Side-chain edits in a minibinder against a bacterial DUF4143 domain-containing protein

The target was a bacterial DUF4143 domain-containing protein, represented by this sequence: MSAELPLVRRLEPWHANVGKRLVKSPRVYVRDSGITHTLLGLTTQKDLLGHPVVGASWEGFVIETLIAAAPAGTESNFYRTSAGAEIDLLLTPPGGRPWAIEIKRSLTPKLEKGFYLACEDIDPARRIVVYPGQEVFPLKNGIEAMPLASLGKSLLDLV

The starting design was an 81-residue minibinder: DDNDPSRPAMIVIEDGNLTLLAIKKEGKISFFASMKDEKGEILPAMLTIKVDLNVKEFKEFIEKNKDKIISYFSKKLEELQ

Structure prediction before any mutation:
């Protein structure tokens, strides 16, 4: 029998600030031969590396999904200052400007002052709040509320 | 170029209250599944397998195994409720 354990992703601070942000990641490698063998037998004979993970936070799940969708070589960071500026996730595609992403659980996402302050500091290419709803809609100051799948598709389309 | 194995792709599957994203990138397929429970909370699960497919093979792989993938993640997420 396999056990499922959460992993922790180390999210690096923006601009070489000392520190790190540990986010509970749903990526845990456990043995589960049932679905692995089913998927192995079909079109290619490739190594299998993973099993389903439980116990992840919503924030961790969103971060892993977006990093997986982003172009290869994309840097991922958080931003936080002593002045209260905060961004949950910055994704910087190779050769591009960062995308500032705030992660909310609410179907009616509301941004806090820290996000506005941080966007003034960074001047990101995109300002996005990702949330569990179904619609893309605009908020103040060029911020877009987006479902996770819509944002994932936007990142994938960058390649 | 759908024949380039380095080319990424994503397939979205929705089945009832289950939403599943399958992402092909860098010689892997990553599955990101979520289900809304009766309280409105999102229950997430993910799985990554190392399978190096081109876009055509990826689409065929997902279509052929769609019901198995949905069933697997639905059962895993329901066990969390």
């Amino acid at each position: 029998m396999s056990a499922e354990l959460p992993l922790v992703r180390r999210l690096e601070p923006w601009h070489a600030n000392v520190g790190k942000r540990l986010v509970k990641s749903p990526r845990v490698y456990v043995r589960d031969s049932g679905i692995t063998h089913t998927l192995l037998g079909l079109t290619t004979q490739k190594d299998l590396l993973g099993h389903p993970v439980v116990g992840a936070s919503w924030e961790g799940f969103v971060i892993e999904t977006l990093i997986a969708a982003a172009p290869a070589g994309t840097e991922s960071n958080f931003y936080r200052t002593s002045a209260g500026a905060e961004i949950d996730l910055l994704l910087t595609p190779p050769g591009g400007r960062p995308w500032a992403i705030e992660i909310k659980r609410s179907l009616t996402p509301k941004l806090e002052k820290g996000f506005y302050l941080a966007c003034e500091d960074i001047d990101p290419a995109r300002r996005i709040v990702v949330y569990p709803g179904q619609e893309v809609f605009p908020l103040k100051n060029g911020i877009e509320a987006m479902p996770l799948a819509s944002l994932g598709k936007s990142l994938l389309d960058l390649v | 170029d759908d024949n380039d194995p380095s080319r990424p792709a994503m397939i979205v599957i929705e089945d009832g209250n289950l939403t599943l994203l399958a992402i092909k990138k860098e010689g892997k397929i990553s599955f990101f599944a979520s289900m809304k429970d009766e309280k409105g909370e999102i229950l997430p699960a993910m799985l990554t397998i190392k399978v190096d497919l081109n876009v055509k093979e990826f689409k065929e792989f997902i279509e052929k195994n769609k019901d198995k993938i949905i069933s697997y993640f639905s059962k895993k997420l329901e066990e969390l409720q």

Nothing was tested at the bench, and all structures and effects on binding are computational predictions.

The first variant, Thr48Ile in the binder's fourth strand, was predicted to bind about as well as the starting design. Thr48 had formed a backbone hydrogen bond with target Gly50, whereas isoleucine only grazed target Leu49 and Gly50. Binder Met46 also lost its contact with target Glu64. These losses carried no evident cost, but nothing was gained, and threonine was retained.

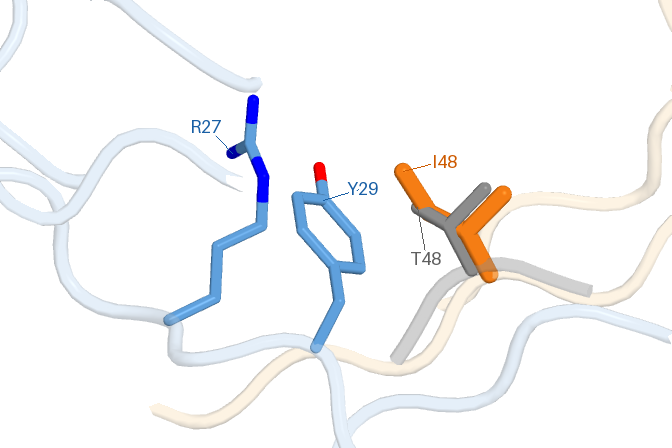
Thr48Ile is shown with the old side chain in gray, the new one in orange, and target Arg27 and Tyr29 in blue. Dashes in these pictures mark polar contacts in a single prediction; the text follows the consensus of the predictions, so the two can differ.

Ala45Val, in the same strand, was expected neither to help nor to hurt. Alanine had lain just within reach of target Val53 and Phe61, and valine brushed only the latter. Although binder Met46 gained a contact with target Phe61, the added methyl groups found little to pack against, and the edit was dropped.

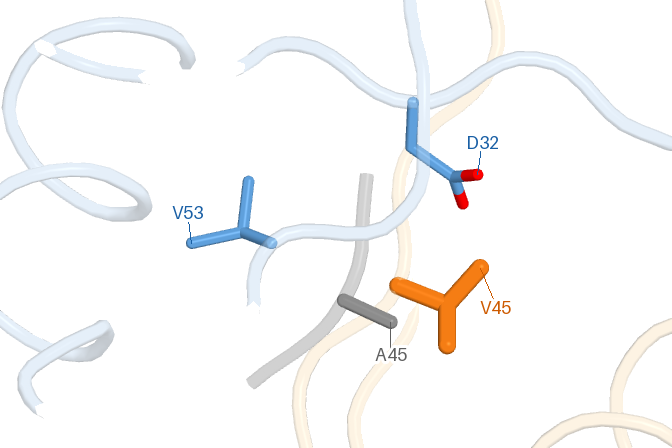
Ala45Val is shown with target Asp32 and Val53.

Pro44Phe performed on a par with the starting design in silico. The proline, also in the fourth strand, had rested against target Ala56 and Phe61, and phenylalanine extended this patch to Ser57 and Trp58. Covering more surface was evidently not enough here, so proline stayed.

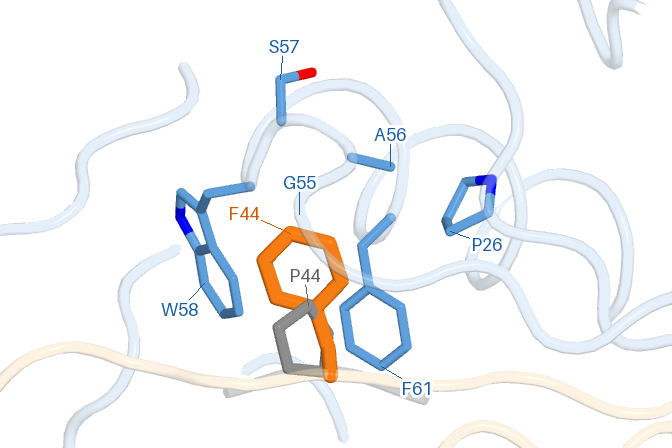
Pro44Phe is shown among target Pro26, Gly55, Ala56, Ser57, Trp58 and Phe61.

In the binder's helix, Lys64Trp left predicted binding essentially unchanged and was not kept. Neither residue made a lasting contact with the target, which probably explains why exchanging a charge for a large ring mattered so little.

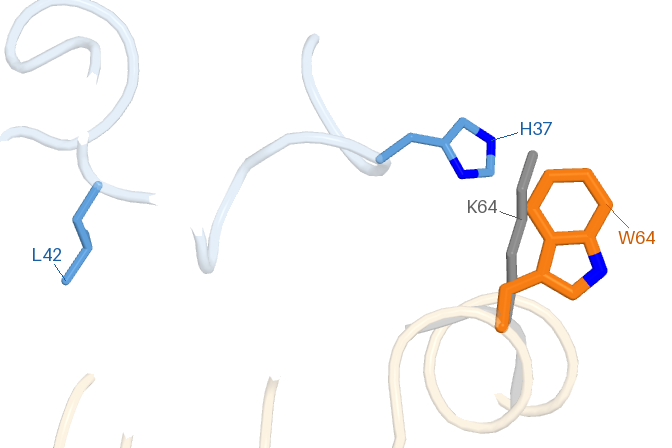
Lys64Trp is shown with target His37 and Leu42.

Lys36Ile, in the third strand, was predicted to bind more tightly and became the best design so far. Lysine had only skimmed target Leu107, and isoleucine had no steady partner in this model. In the binder's helix, Tyr72 gained a contact with target Leu39, while binder Phe61 and Asn65 lost theirs and binder Lys68 left target Thr38. A nonpolar residue may suit the vicinity of a leucine better than a charged one, but the contacts did not clearly explain the gain.

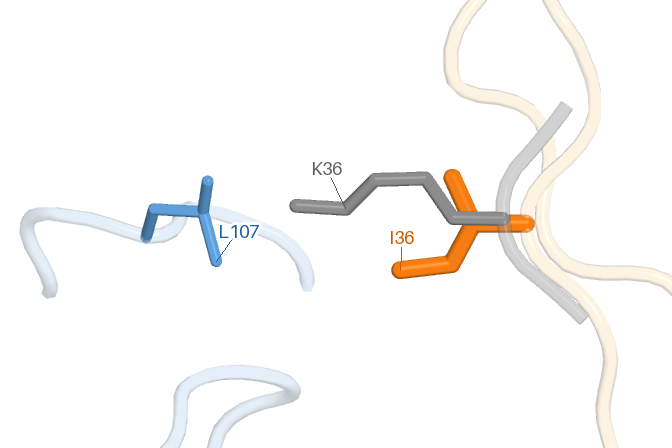
Lys36Ile is shown with target Leu107.

On this new background, Phe32Asp made no appreciable difference in silico. The third-strand phenylalanine had lain across target Phe61, Glu64, Thr65 and Ala68. Aspartate still touched target Phe61 and Thr65, hydrogen-bonded to the latter and formed a salt bridge with target Arg27. The binder also shifted on the target, bringing its Thr48 against target Arg27 and Tyr29. New polar interactions may have offset the lost aromatic packing, and the edit was set aside.

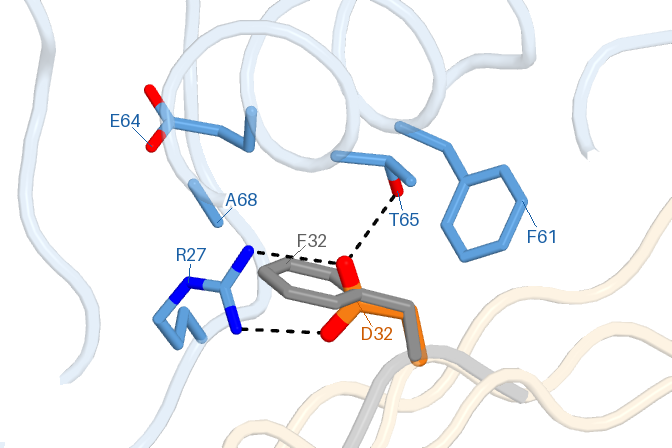
Phe32Asp is shown with target Arg27, Phe61, Glu64, Thr65 and Ala68.

Pro44Val outperformed the best design so far by a wide margin in silico and was carried forward with Ile36. Valine preserved the packing against target Ala56 and Phe61 and added a backbone hydrogen bond with target Gly55. Elsewhere, binder Pro8 reached target Val159, binder Ile42 met target Arg105, and binder Lys76 formed a salt bridge with target Asp32, although binder Tyr72 left target Leu39. A compact, beta-branched residue favors an extended backbone, and it may have seated this strand better than either proline or phenylalanine had.

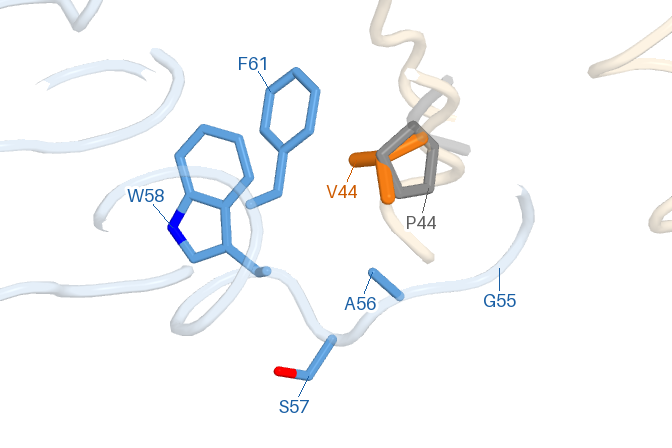
Pro44Val is shown with target Gly55, Ala56, Ser57, Trp58 and Phe61.

Ser34Trp, in the third strand, was expected to help, and it joined the two retained edits. Serine had contacted only target Phe61, whereas tryptophan packed against Trp58, Phe61 and Leu148. Binder Val44 also gained a contact with target Trp58. The broad indole ring probably covered a hydrophobic patch that a small polar side chain had left largely open.

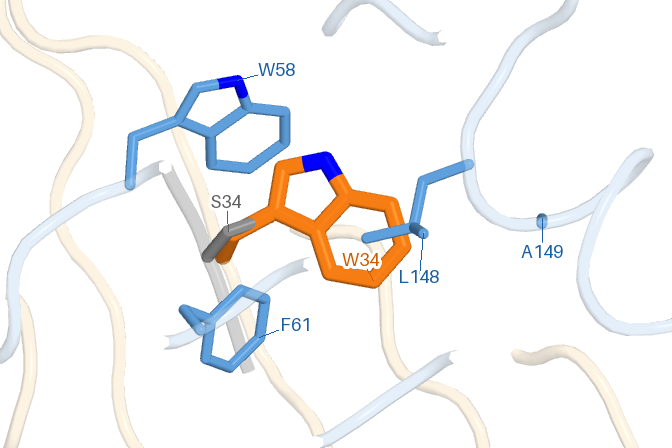
Ser34Trp is shown with target Trp58, Phe61, Leu148 and Ala149.

The reversion Val44Pro was predicted to bind about as tightly as the best design so far, and valine remained. Proline lost the contact with target Trp58 but packed against Gly55, Ala56 and Phe61. It also kept the backbone hydrogen bond with target Gly55, presumably through its carbonyl, since proline has no amide hydrogen. Valine's earlier advantage therefore seemed to depend on context: with Trp34 present, the strand may have been held in place with either residue.

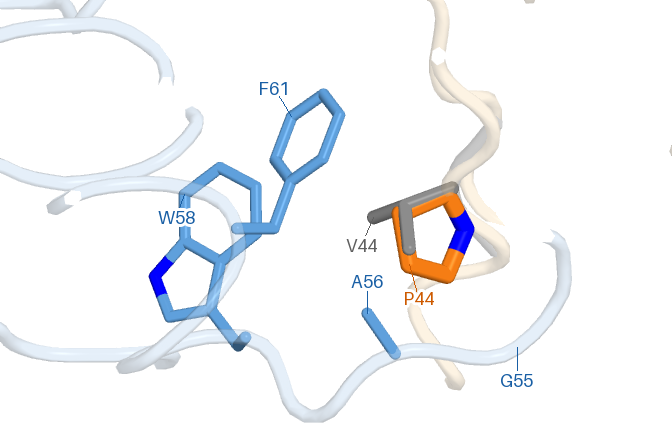
Val44Pro is shown with target Gly55, Ala56, Trp58 and Phe61.

Asp52Val, in the loop after the fourth strand, was neutral in silico and was not adopted. Aspartate had made only glancing contact with target Gln45, and valine made no stable contact, suggesting that this peripheral position offered a hydrophobic group nothing to bury itself against.

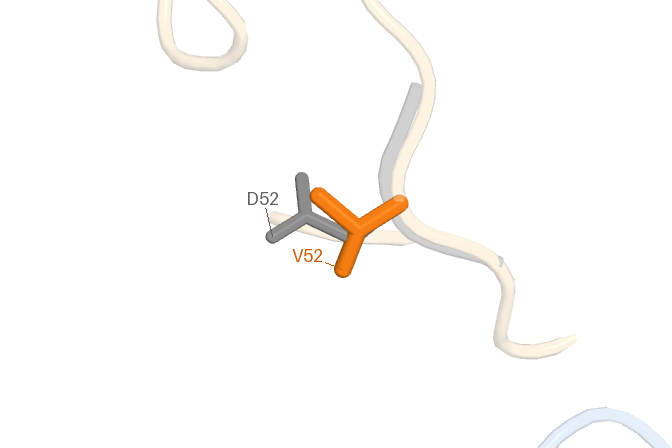
Asp52Val is shown with no target residue near enough to be drawn.

The charge reversal Lys50Glu had little effect on predicted binding. In the best design so far, this fourth-strand lysine formed a salt bridge with target Asp47 and lay against Leu49. Glutamate merely brushed target Gln45, Leu48 and Leu49. The salt bridge thus appeared dispensable, as ion pairs open to water often are, but lysine was left in place.

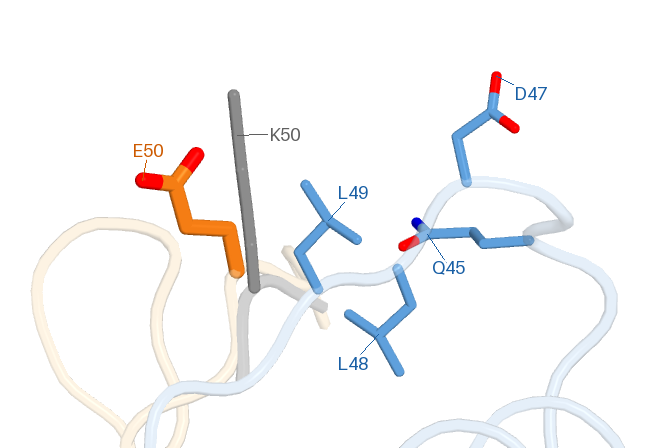
Lys50Glu is shown with target Gln45, Asp47, Leu48 and Leu49.

Leu47Glu, in the same strand, roughly matched the best design so far in silico and was not kept. Leucine had packed against target His51 and Pro52. Glutamate contacted target Gly34, Ile35 and Pro52 and hydrogen-bonded to the backbone of Ile35. The binder's helix gained contacts with target Gly34 and Leu39 but lost those with Leu42, so one set of interactions seemed to replace another of similar worth.

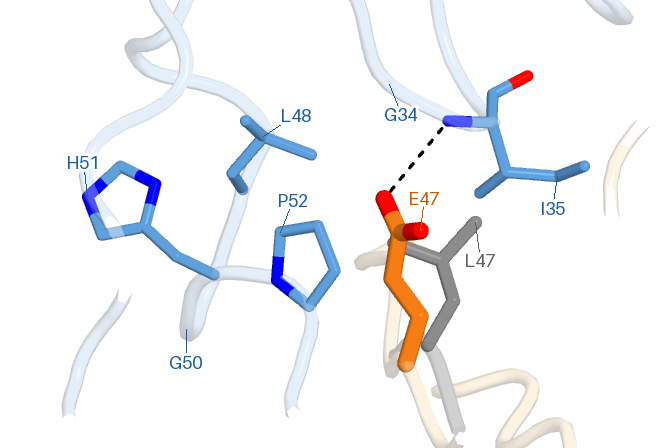
Leu47Glu is shown among target Gly34, Ile35, Leu48, Gly50, His51 and Pro52.

Trp34Glu was predicted to bind far more weakly and was rejected. Of the tryptophan's partners on the target, glutamate kept Phe61 and lost Trp58 and Leu148. Binder Ile36, Ile42 and Val44 also parted from target Pro132, Arg105 and Trp58, respectively. The likely cost lay in uncovering the hydrophobic patch and placing a charge beside it, and the wider losses suggested that tryptophan had supported its neighbors.

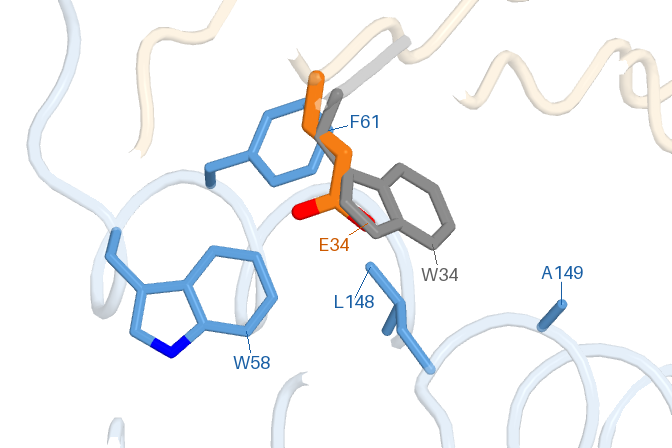
Trp34Glu is shown with target Trp58, Phe61, Leu148 and Ala149.

Leu21Phe, in the second strand, markedly underperformed in silico and was discarded. Leucine had touched only target Ala149, while phenylalanine also reached Thr65 and Leu148. However, binder Ile36 lost target Pro132, and the binder's helix lost target Leu42, as new contacts formed around target Leu40. The ring may have been too bulky for this site, disturbing the fit elsewhere despite touching more residues itself.

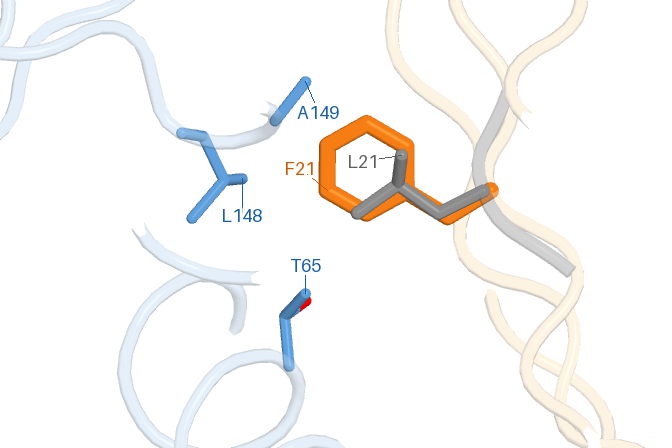
Leu21Phe is shown with target Thr65, Leu148 and Ala149.

Ala45Met was expected to leave binding much as it was. Where alanine had lightly touched target Val53, Val54 and Phe61, methionine packed against Pro52 and Val54, while binder Met46 lost target Phe61. As with valine at this position, extra hydrophobic bulk brought no net benefit, and alanine stayed.

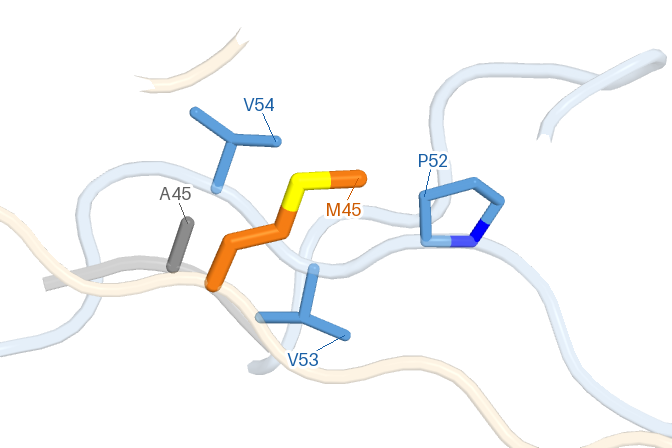
Ala45Met is shown with target Pro52, Val53 and Val54.

With Lys50Pro, predicted binding was again about the same, and the edit was not taken up. Proline exchanged the salt bridge with target Asp47 and the packing against Leu49 for a contact with target Leu48. The backbone hydrogen bond between binder Thr48 and target Gly50 also disappeared. Together with Lys50Glu, this suggested that the far end of the fourth strand was under little constraint.

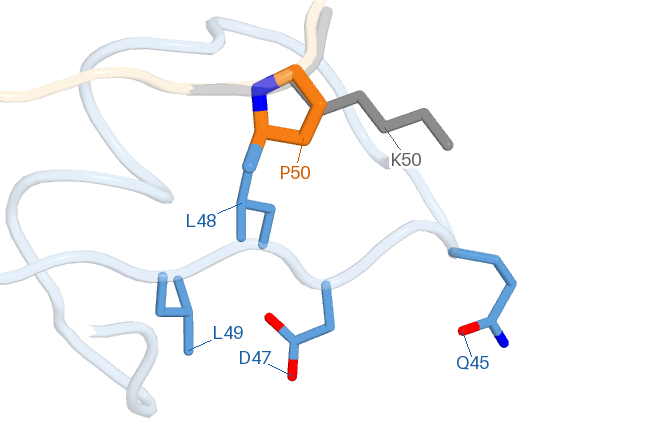
Lys50Pro is shown with target Gln45, Asp47, Leu48 and Leu49.

The best design overall was Ser34Trp/Lys36Ile/Pro44Val, which was predicted to bind far more tightly than the starting design and had a confidently modelled interface. Its sequence was: DDNDPSRPAMIVIEDGNLTLLAIKKEGKISFFAWMIDEKGEILVAMLTIKVDLNVKEFKEFIEKNKDKIISYFSKKLEELQ

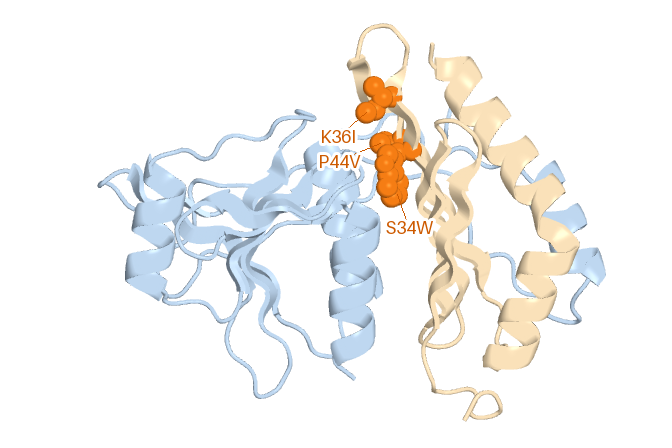
The final complex is shown with the target in pale blue, the binder in pale orange, and the side chains that differ from the start as orange spheres.

Taken together, the predictions favored hydrophobic coverage of target Trp58, Phe61 and Leu148 by the binder's sheet. Of the residues tried, tryptophan served this patch best at binder position 34. Isoleucine was preferred to lysine at position 36, where it lay against target Leu107 and Pro132 in the final model. Position 44 favored a compact residue whose backbone paired with target Gly55, with valine and proline comparable once Trp34 was present. Around this core, binder Met46 paired with the backbone of target Val53, binder Ile42 packed against target Trp58, and binder Glu41 formed a salt bridge with target Arg105, although these positions were never varied.

The predictions argued most strongly against glutamate at binder position 34 and against enlarging Leu21 to phenylalanine beside target Ala149. They were indifferent to the edits tried at binder positions 32, 45, 47, 48, 50, 52 and 64, even where these added contacts or removed a salt bridge. What they rewarded was nonpolar side chains of suitable size on and around the target's aromatic patch.